Mutating a nanobody against a death domain-containing protein

The target is a death domain-containing protein from Elysia, possibly just one domain of it: MTEEATPRPGTKREPEVLTDASLTILAHGVGGQDLKGLELAMYLNIPTTTIINCINEVTSVALTDEGTENERSSVALSCILLWKSMTKDTKTRERVKSLEKALREIGKPDVADLFMERHQNNMELSGDIFQ

The starting binder is a nanobody, numbered sequentially along its chain: QVQLVESGGGLVQPGGSLRLSCAASGFTSEIIYIGWYRQAPGKQRELVARFFSAGLTNYADSVKGRFTISGDNAKNTVYLQMNSLKPEDTAVYYCNALSPDDDDPAALKKYWGQGTQVTVSS

Modelled complex:
């Protein structure tokens, strides 16, 4: 068992790419495309029963391709924010790497590249990563 | 300690407007959304609108184009602007919020306000 790295003294801050604002940008961009938001949740290793609970807590309508884009994005956001909560004690590097990998697994390598570039530059995400 | 405090309900004539507010406090986990449900006498509680961080919103079909949900930059207060009110909008309006459970980070928990009455006289 490796010893945990010492946290930075006197500050509690999250990486700019993992802020609620950044994750909302991801959820909107990924969640509006088919079922990509649910696929992202699966590749983030959220248990299937937990994903079903996210769906049930966010909407009572069936998710379809037409007219449910907002519902799909809302479910994606709920799952991503739940993932953020579930991993709050995980090292930042591991959290960022997991999200990058999940973005690649759902077929969004361009988004994954931009996500990592923003992280390296300590920048929040913006909608431009979904050009 | 989590609190959701609603305000802005009242009596209004058909075609009128009201603005509801909901202030959330005491959350230790991220808030996924703050929103509004309503319940008319003898009916089930139904979604009205949700406000997610950074402006993502949901609306029930019955209120689209008439109601607008908005929030401040902190995302801990949301407003529901209700225009072109109809008698069928008469209900108790409940603020609600969804957040990860502090005791089980893999579970979601809903929080509810006490409700505010909106009455649209026919």
């Amino acid at each position: 068992m490796t010893e945990e790295a010492t946290p930075r003294p006197g500050t509690k801050r999250e990486p700019e790419v993992l802020t609620d604002a950044s994750l909302t940008i991801l959820a909107h961009g990924v969640g509006g495309q088919d079922l990509k938001g649910l696929e992202l949740a699966m590749y983030l290793n959220i248990p299937t029963t937990t994903i079903i609970n996210c769906i049930n807590e966010v909407t009572s309508v069936a998710l379809t391709d037409e007219g449910t884009e907002n519902e799909r994005s809302s479910v994606a956001l709920s799952c991503i924010l739940l993932w953020k909560s579930m991993t709050k004690d995980t090292k930042t590097r591991e959290r960022v790497k997991s999200l990058e990998k999940a973005l690649r697994e759902i077929g969004k390598p361009d988004v994954a590249d931009l996500f990592m570039e923003r992280h390296q530059n300590n920048m929040e995400l913006s909608g431009d990563i979904f050009q | 300690q989590v609190q959701l405090v609603e305000s802005g309900g009242g009596l209004v004539q058909p075609g009128g407007s009201l603005r509801l507010s909901c202030a959330a406090s005491g959350f230790t986990s991220e808030i996924i959304y703050i929103g509004w449900y309503r319940q008319a006498p003898g009916k089930q509680r139904e979604l009205v609108a949700r406000f997610f961080s950074a402006g993502l919103t949901n609306y029930a079909d019955s209120v689209k184009g008439r109601f607008t949900i908005s929030g401040d930059n902190a995302k801990n207060t949301v407003y529901l602007q209700m225009n072109s009110l109809k008698p069928e909008d008469t209900a108790v309006y409940y603020c609600n919020a969804l957040s990860p459970d502090d005791d089980d980070p893999a579970a979601l928990k809903k929080y509810w306000g006490q409700g505010t009455q909106v009455t649209v006289s026919s």

All structures and outcomes here are computational predictions, not laboratory measurements.

1. What does isoleucine in place of Thr57 do in the binder's CDR2 loop? Predicted binding is reduced. Neither design settles reliably on the target, so contacts cannot explain why. The starting sequence remains the template, the best design so far.

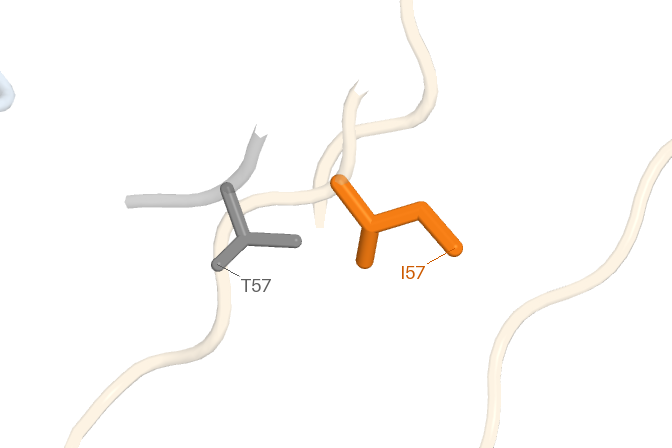
Isoleucine in place of Thr57, with no target residue near enough to draw; close-ups show old side chains in gray, new ones in orange and target residues in blue. Throughout, dashed lines are the polar contacts of just the one model drawn; the description keeps to bonds found in a majority of the models.

2. How about tyrosine in place of Arg50 in CDR2, with valine in place of Leu98 in CDR3? The modelled interaction gets weaker. The binder's placement is still uncertain, and this variant cannot separate the two mutations.

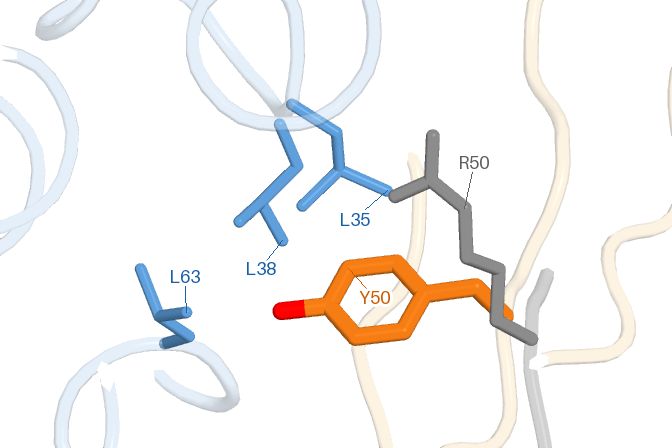
Tyrosine in place of Arg50 near target Leu35, Leu38 and Leu63, with the old binder laid onto the new pose.

3. Does isoleucine in place of Pro105 help in CDR3? No, predicted affinity is lower. Removing proline generally loosens a backbone, but without a dependable complex the cause stays unknown.

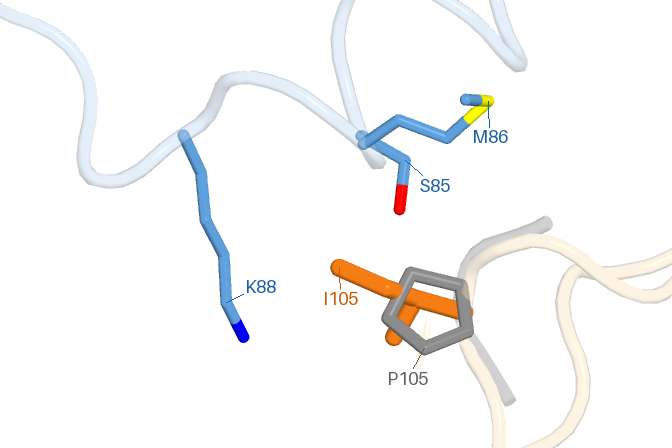
Isoleucine in place of Pro105, near target Ser85, Met86 and Lys88.

4. What about tyrosine in place of Arg50 alone? Predicted binding is reduced. Trading this positive charge for an aromatic ring is therefore unfavorable by itself, although there is again no reliable pose to interpret.

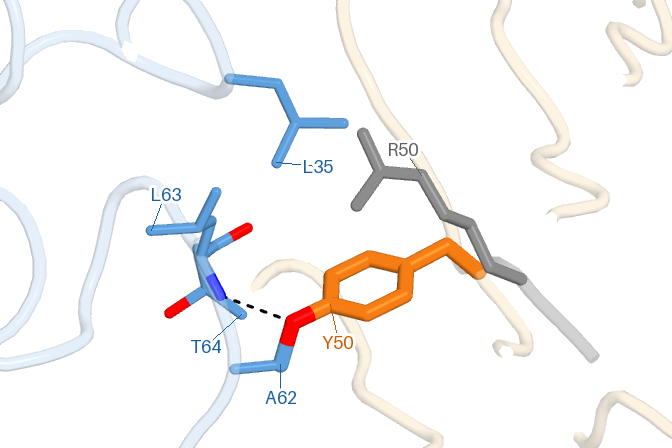
Tyrosine in place of Arg50 near target Leu35, Ala62, Leu63 and Thr64, with the old binder laid onto the new pose.

5. What follows from glutamate in place of Asp102 and asparagine in place of Ala106, both in CDR3? The modelled interaction gets much stronger, and this variant becomes the template. A defined pose emerges, with the backbone of Asn106 hydrogen bonding to target Thr50, while Glu102 has no lasting contact. A backbone bond does not require asparagine, so neither mutation can take sole credit.

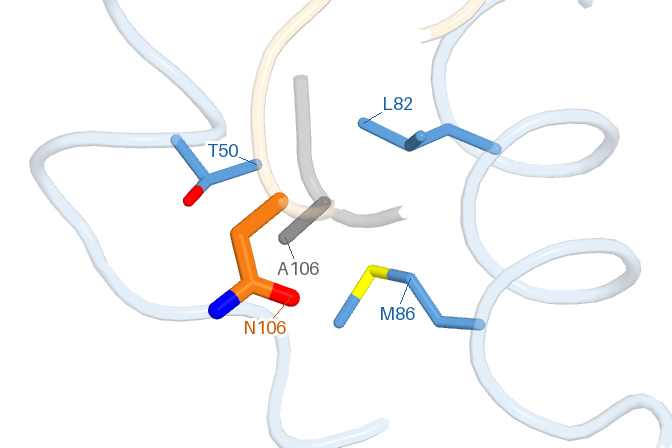
Asparagine in place of Ala106, near target Thr50, Leu82 and Met86.

6. How does the binder fare with glycine in place of Glu30 in CDR1 and leucine in place of Ala107 in CDR3? Predicted affinity is higher, and both mutations are kept. Ala107 only grazes target Asn53 and Leu82, whereas the longer leucine rests against Asn53. That packing may help, though position 30, without steady contact before or after, could contribute indirectly.

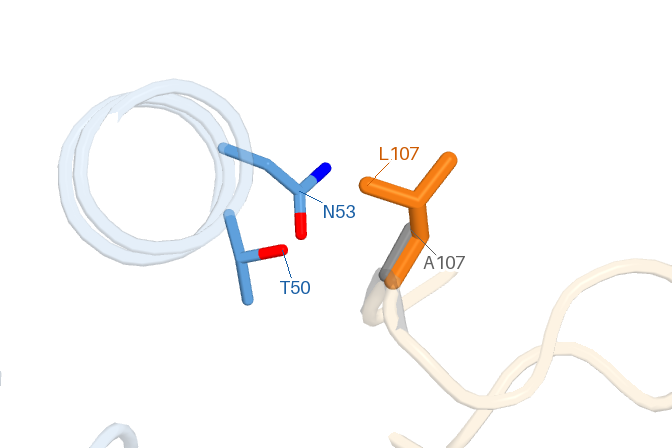
Leucine in place of Ala107, near target Thr50 and Asn53.

7. What happens with asparagine in place of Arg50, histidine in place of Asn58 and serine in place of Asn106? Predicted binding is sharply reduced. In CDR2, the shorter Asn50 loses arginine's hydrogen bond to the backbone of target Val58, and His58 trades a hydrogen bond with target Ser74 for packing against target Asn70. Ser106 preserves the backbone bond to target Thr50. The lost polar contacts probably outweigh new packing between binder Leu56 and target Thr24.

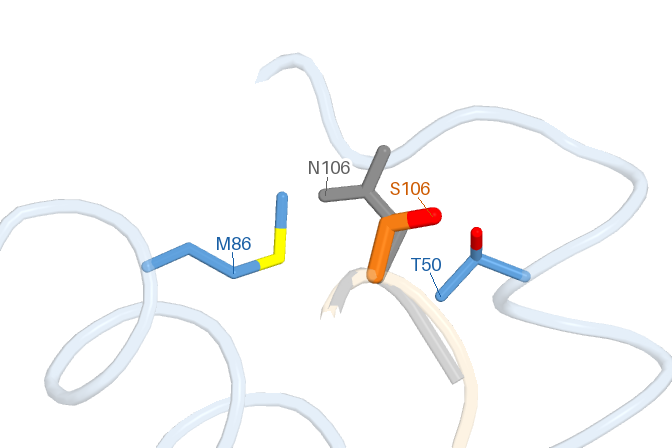
Serine in place of Asn106, near target Thr50 and Met86.

8. And if serine in place of Asn106 accompanies methionine in place of Ile34 in CDR1? Predicted binding is essentially unchanged, so the template stays. Neither residue at 34 engages the target, Ser106 keeps the backbone bond to target Thr50, and binder Leu107 gains packing there. Serine seems tolerated, which points to the CDR2 mutations as the previous variant's problem.

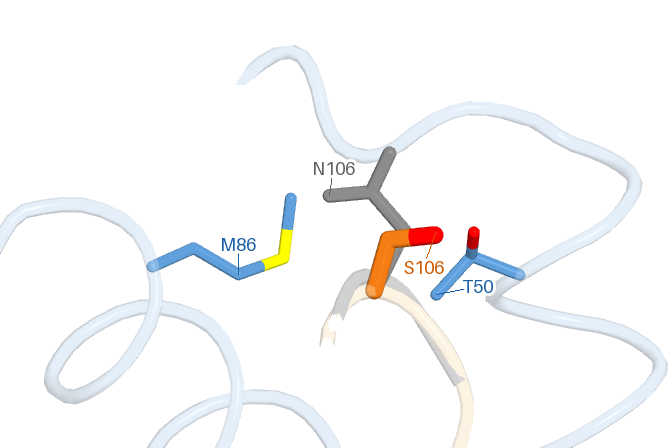
Serine in place of Asn106, beside target Thr50 and Met86.

9. How does CDR3 respond to tyrosine in place of Pro100 and isoleucine in place of Leu107? Predicted affinity is far lower. In the template, Pro100 lies against target Leu82 and Leu107 against target Asn53, but the variant can no longer be placed with confidence. Either the bulky ring or isoleucine's branching near the backbone might disturb the loop's fit.

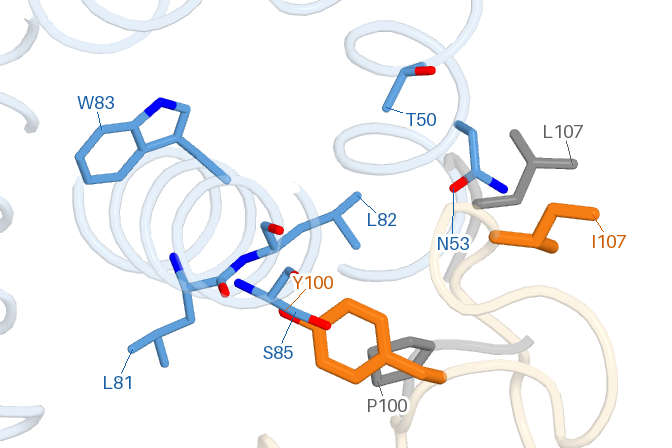
Tyrosine in place of Pro100 and isoleucine in place of Leu107, laid onto the earlier design's pose near target Thr50, Asn53, Leu82 and Ser85.

10. What comes of asparagine in place of Tyr33 in CDR1, with lysine in place of Ala54 and glutamine in place of Leu56 in CDR2? The modelled interaction gets much weaker. Position 33 swaps a faint contact with target Glu57 for one with Ser78, and Lys54 packs against target Asp20 and Ala21 as alanine does. Gln56 hydrogen bonds to target Ser74 but gives up leucine's packing against target His28. Losing aromatic and hydrophobic surface is a plausible cause.

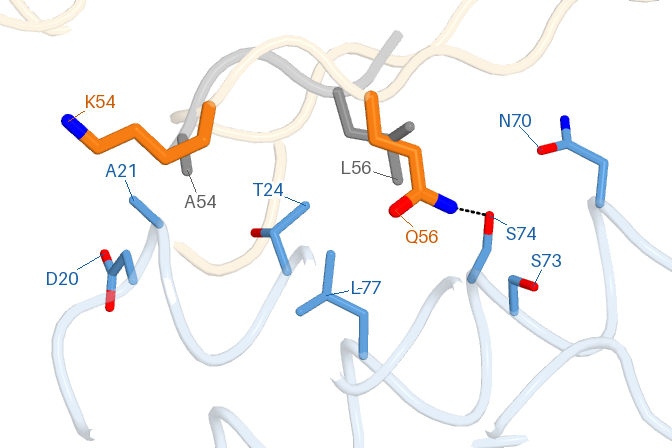
Glutamine in place of Leu56 and lysine in place of Ala54, near target Asp20, Ala21, Thr24 and Ser74.

11. Does serine in place of Leu107 suit this site? No, predicted binding is reduced. The small polar side chain only brushes target Asn53 and Leu82. Binder Tyr33 gains a hydrogen bond to the backbone of target Glu57, but this apparently cannot replace leucine's packing against Asn53.

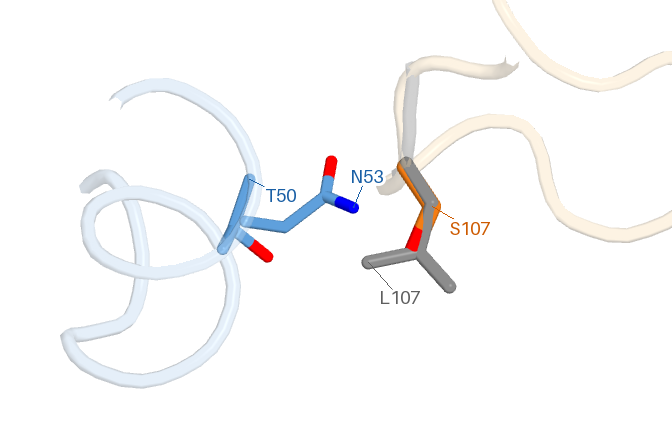
Serine in place of Leu107, near target Thr50 and Asn53.

12. What is the effect of alanine in place of Pro100 with serine in place of Asn106? Predicted affinity is lower. Ser106 keeps its backbone bond and adds packing against target Met86, and binder Leu107 meets target Thr50, but Ala100 scarcely reaches target Leu82. Since serine appears tolerated, losing proline's packing or rigidity is the likelier cause.

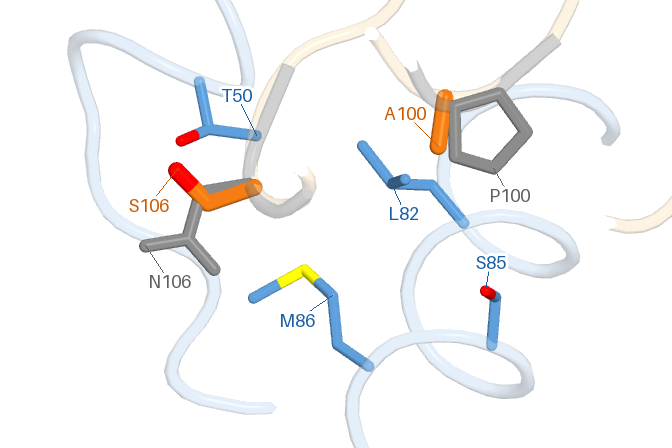
Serine in place of Asn106 and alanine in place of Pro100, near target Thr50, Leu82, Ser85 and Met86.

13. What if glycine in place of Asp104 joins alanine in place of Pro100 and serine in place of Asn106? The modelled interaction gets stronger, and all three enter the template. Only Gly104 distinguishes this variant from the previous one, yet neither it nor aspartate holds a target contact. Its flexibility, or the removed charge, may let CDR3 settle differently, for the pose shifts. Hydrogen bonds form from binder Gly30's backbone to target Ser85, from binder Tyr33 to target Glu57, and from binder Arg50 to that glutamate's backbone. Binder Lys110 loses its bond to the same backbone, while target Asn53 loses Leu107's packing and Leu108's backbone bond. Ser106 still holds target Thr50, and Ala100 skims target Leu82 and Ser85.

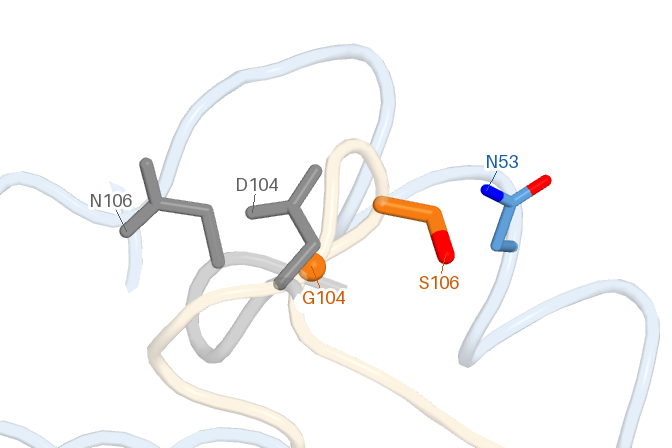
Serine in place of Asn106 and glycine in place of Asp104, with target Asn53 drawn and the old binder laid onto the new pose.

14. Is tyrosine in place of Leu56 a good exchange? No, predicted binding is reduced. Leucine nestles among target His28, Ser73, Ser74 and Leu77; tyrosine loses Ser73 but adds a hydrogen bond to Ser74. Elsewhere, hydrogen bonds vanish between binder Tyr33 and target Glu57 and between binder Thr57's backbone and target Asn70, suggesting that the larger ring displaces the binder.

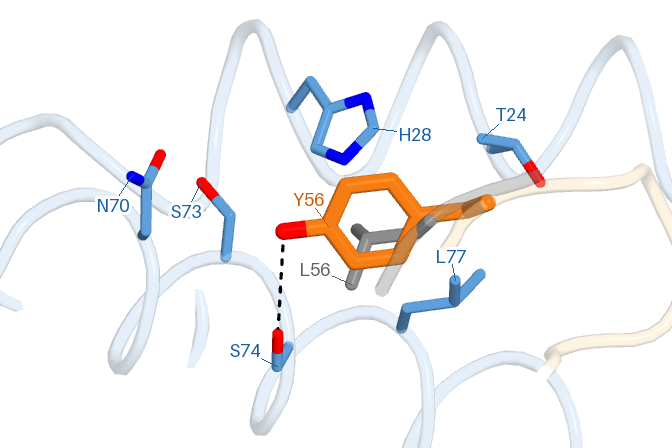
Tyrosine in place of Leu56, near target His28, Asn70, Ser73, Ser74 and Leu77.

15. What does isoleucine in place of Ala54 bring? Predicted affinity is higher, making this variant the template. Alanine packs against target Asp20, Ala21 and Thr24, yet isoleucine has no stable contact, so the benefit seems indirect. Binder Phe52 shifts its packing from target Leu77 and Ser78 to Val58, binder Ser53 moves its hydrogen bond from target Asp20 to Thr24, and binder Thr28 gains a backbone bond to target Lys88.

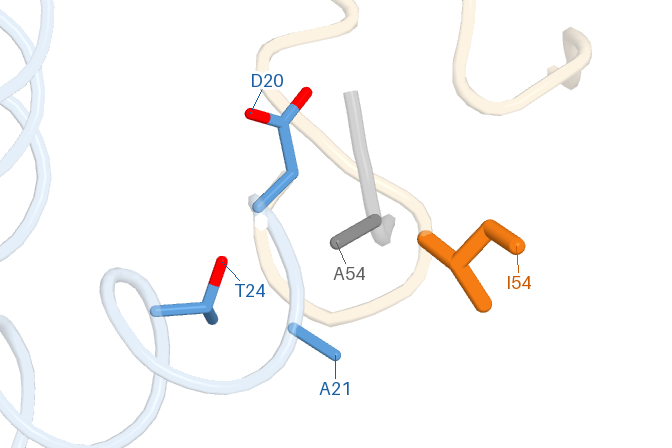
Isoleucine in place of Ala54, near target Asp20, Ala21 and Thr24.

16. How do asparagine in place of Tyr33, asparagine in place of Ser106 and methionine in place of Leu108 combine? The modelled interaction gets far weaker. Asn33 loses tyrosine's hydrogen bond to target Glu57 and merely grazes Ser78. Binder Arg50 stops packing against target Val58, and binder Glu102 releases target Ser85 and Met86. Met108 retains target Asn53, Cys54 and Leu82 but loses Thr50. Asn106 keeps its backbone bond and adds bonding and packing with target Asn53, and binder Ile32 reaches target Leu82, but these gains apparently fall short. No mutation can be singled out.

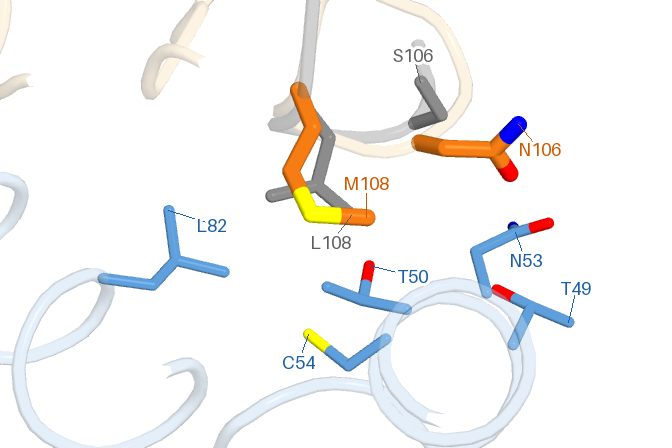
Methionine in place of Leu108 and asparagine in place of Ser106, near target Thr50, Asn53, Cys54 and Leu82.

Variant 15 is the best overall, carrying Gly30, Ile54, Ala100, Glu102, Gly104, Ser106 and Leu107, with predicted binding greatly improved over the start: QVQLVESGGGLVQPGGSLRLSCAASGFTSGIIYIGWYRQAPGKQRELVARFFSIGLTNYADSVKGRFTISGDNAKNTVYLQMNSLKPEDTAVYYCNALSADEDGPSLLKKYWGQGTQVTVSS

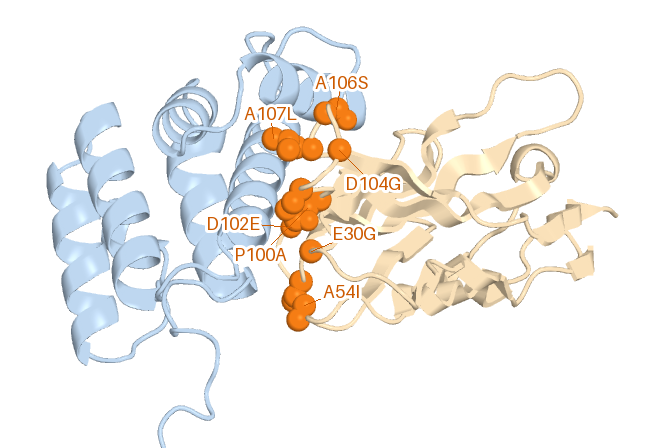
The final complex, with the target pale blue, the binder pale orange and side chains that differ from the start as orange spheres.

What does this target want from a binder? The predictions favor leucines against its helices: binder Leu56 at target His28, Ser73, Ser74 and Leu77, and binder Leu107 and Leu108 around target Thr50 and Leu82. They also favor long polar partners for target Glu57, with binder Tyr33 donating a hydrogen bond, Lys110 forming a salt bridge and Arg50 reaching its backbone. Binder Phe52 adds aromatic packing, while Ser53, Asn58 and Glu102 hydrogen bond to target Thr24, Ser74 and Ser85, respectively.

Binder position 106 holds target Thr50 through its backbone, with either serine or asparagine. Glycine at 104 and isoleucine at 54 are favored even without steady contacts of their own. The predictions disfavor tyrosine at 56, serine at 107 and, in the starting design, tyrosine at 50. Less certainly, because other mutations come along, they argue against shortening Tyr33 or Arg50 to asparagine.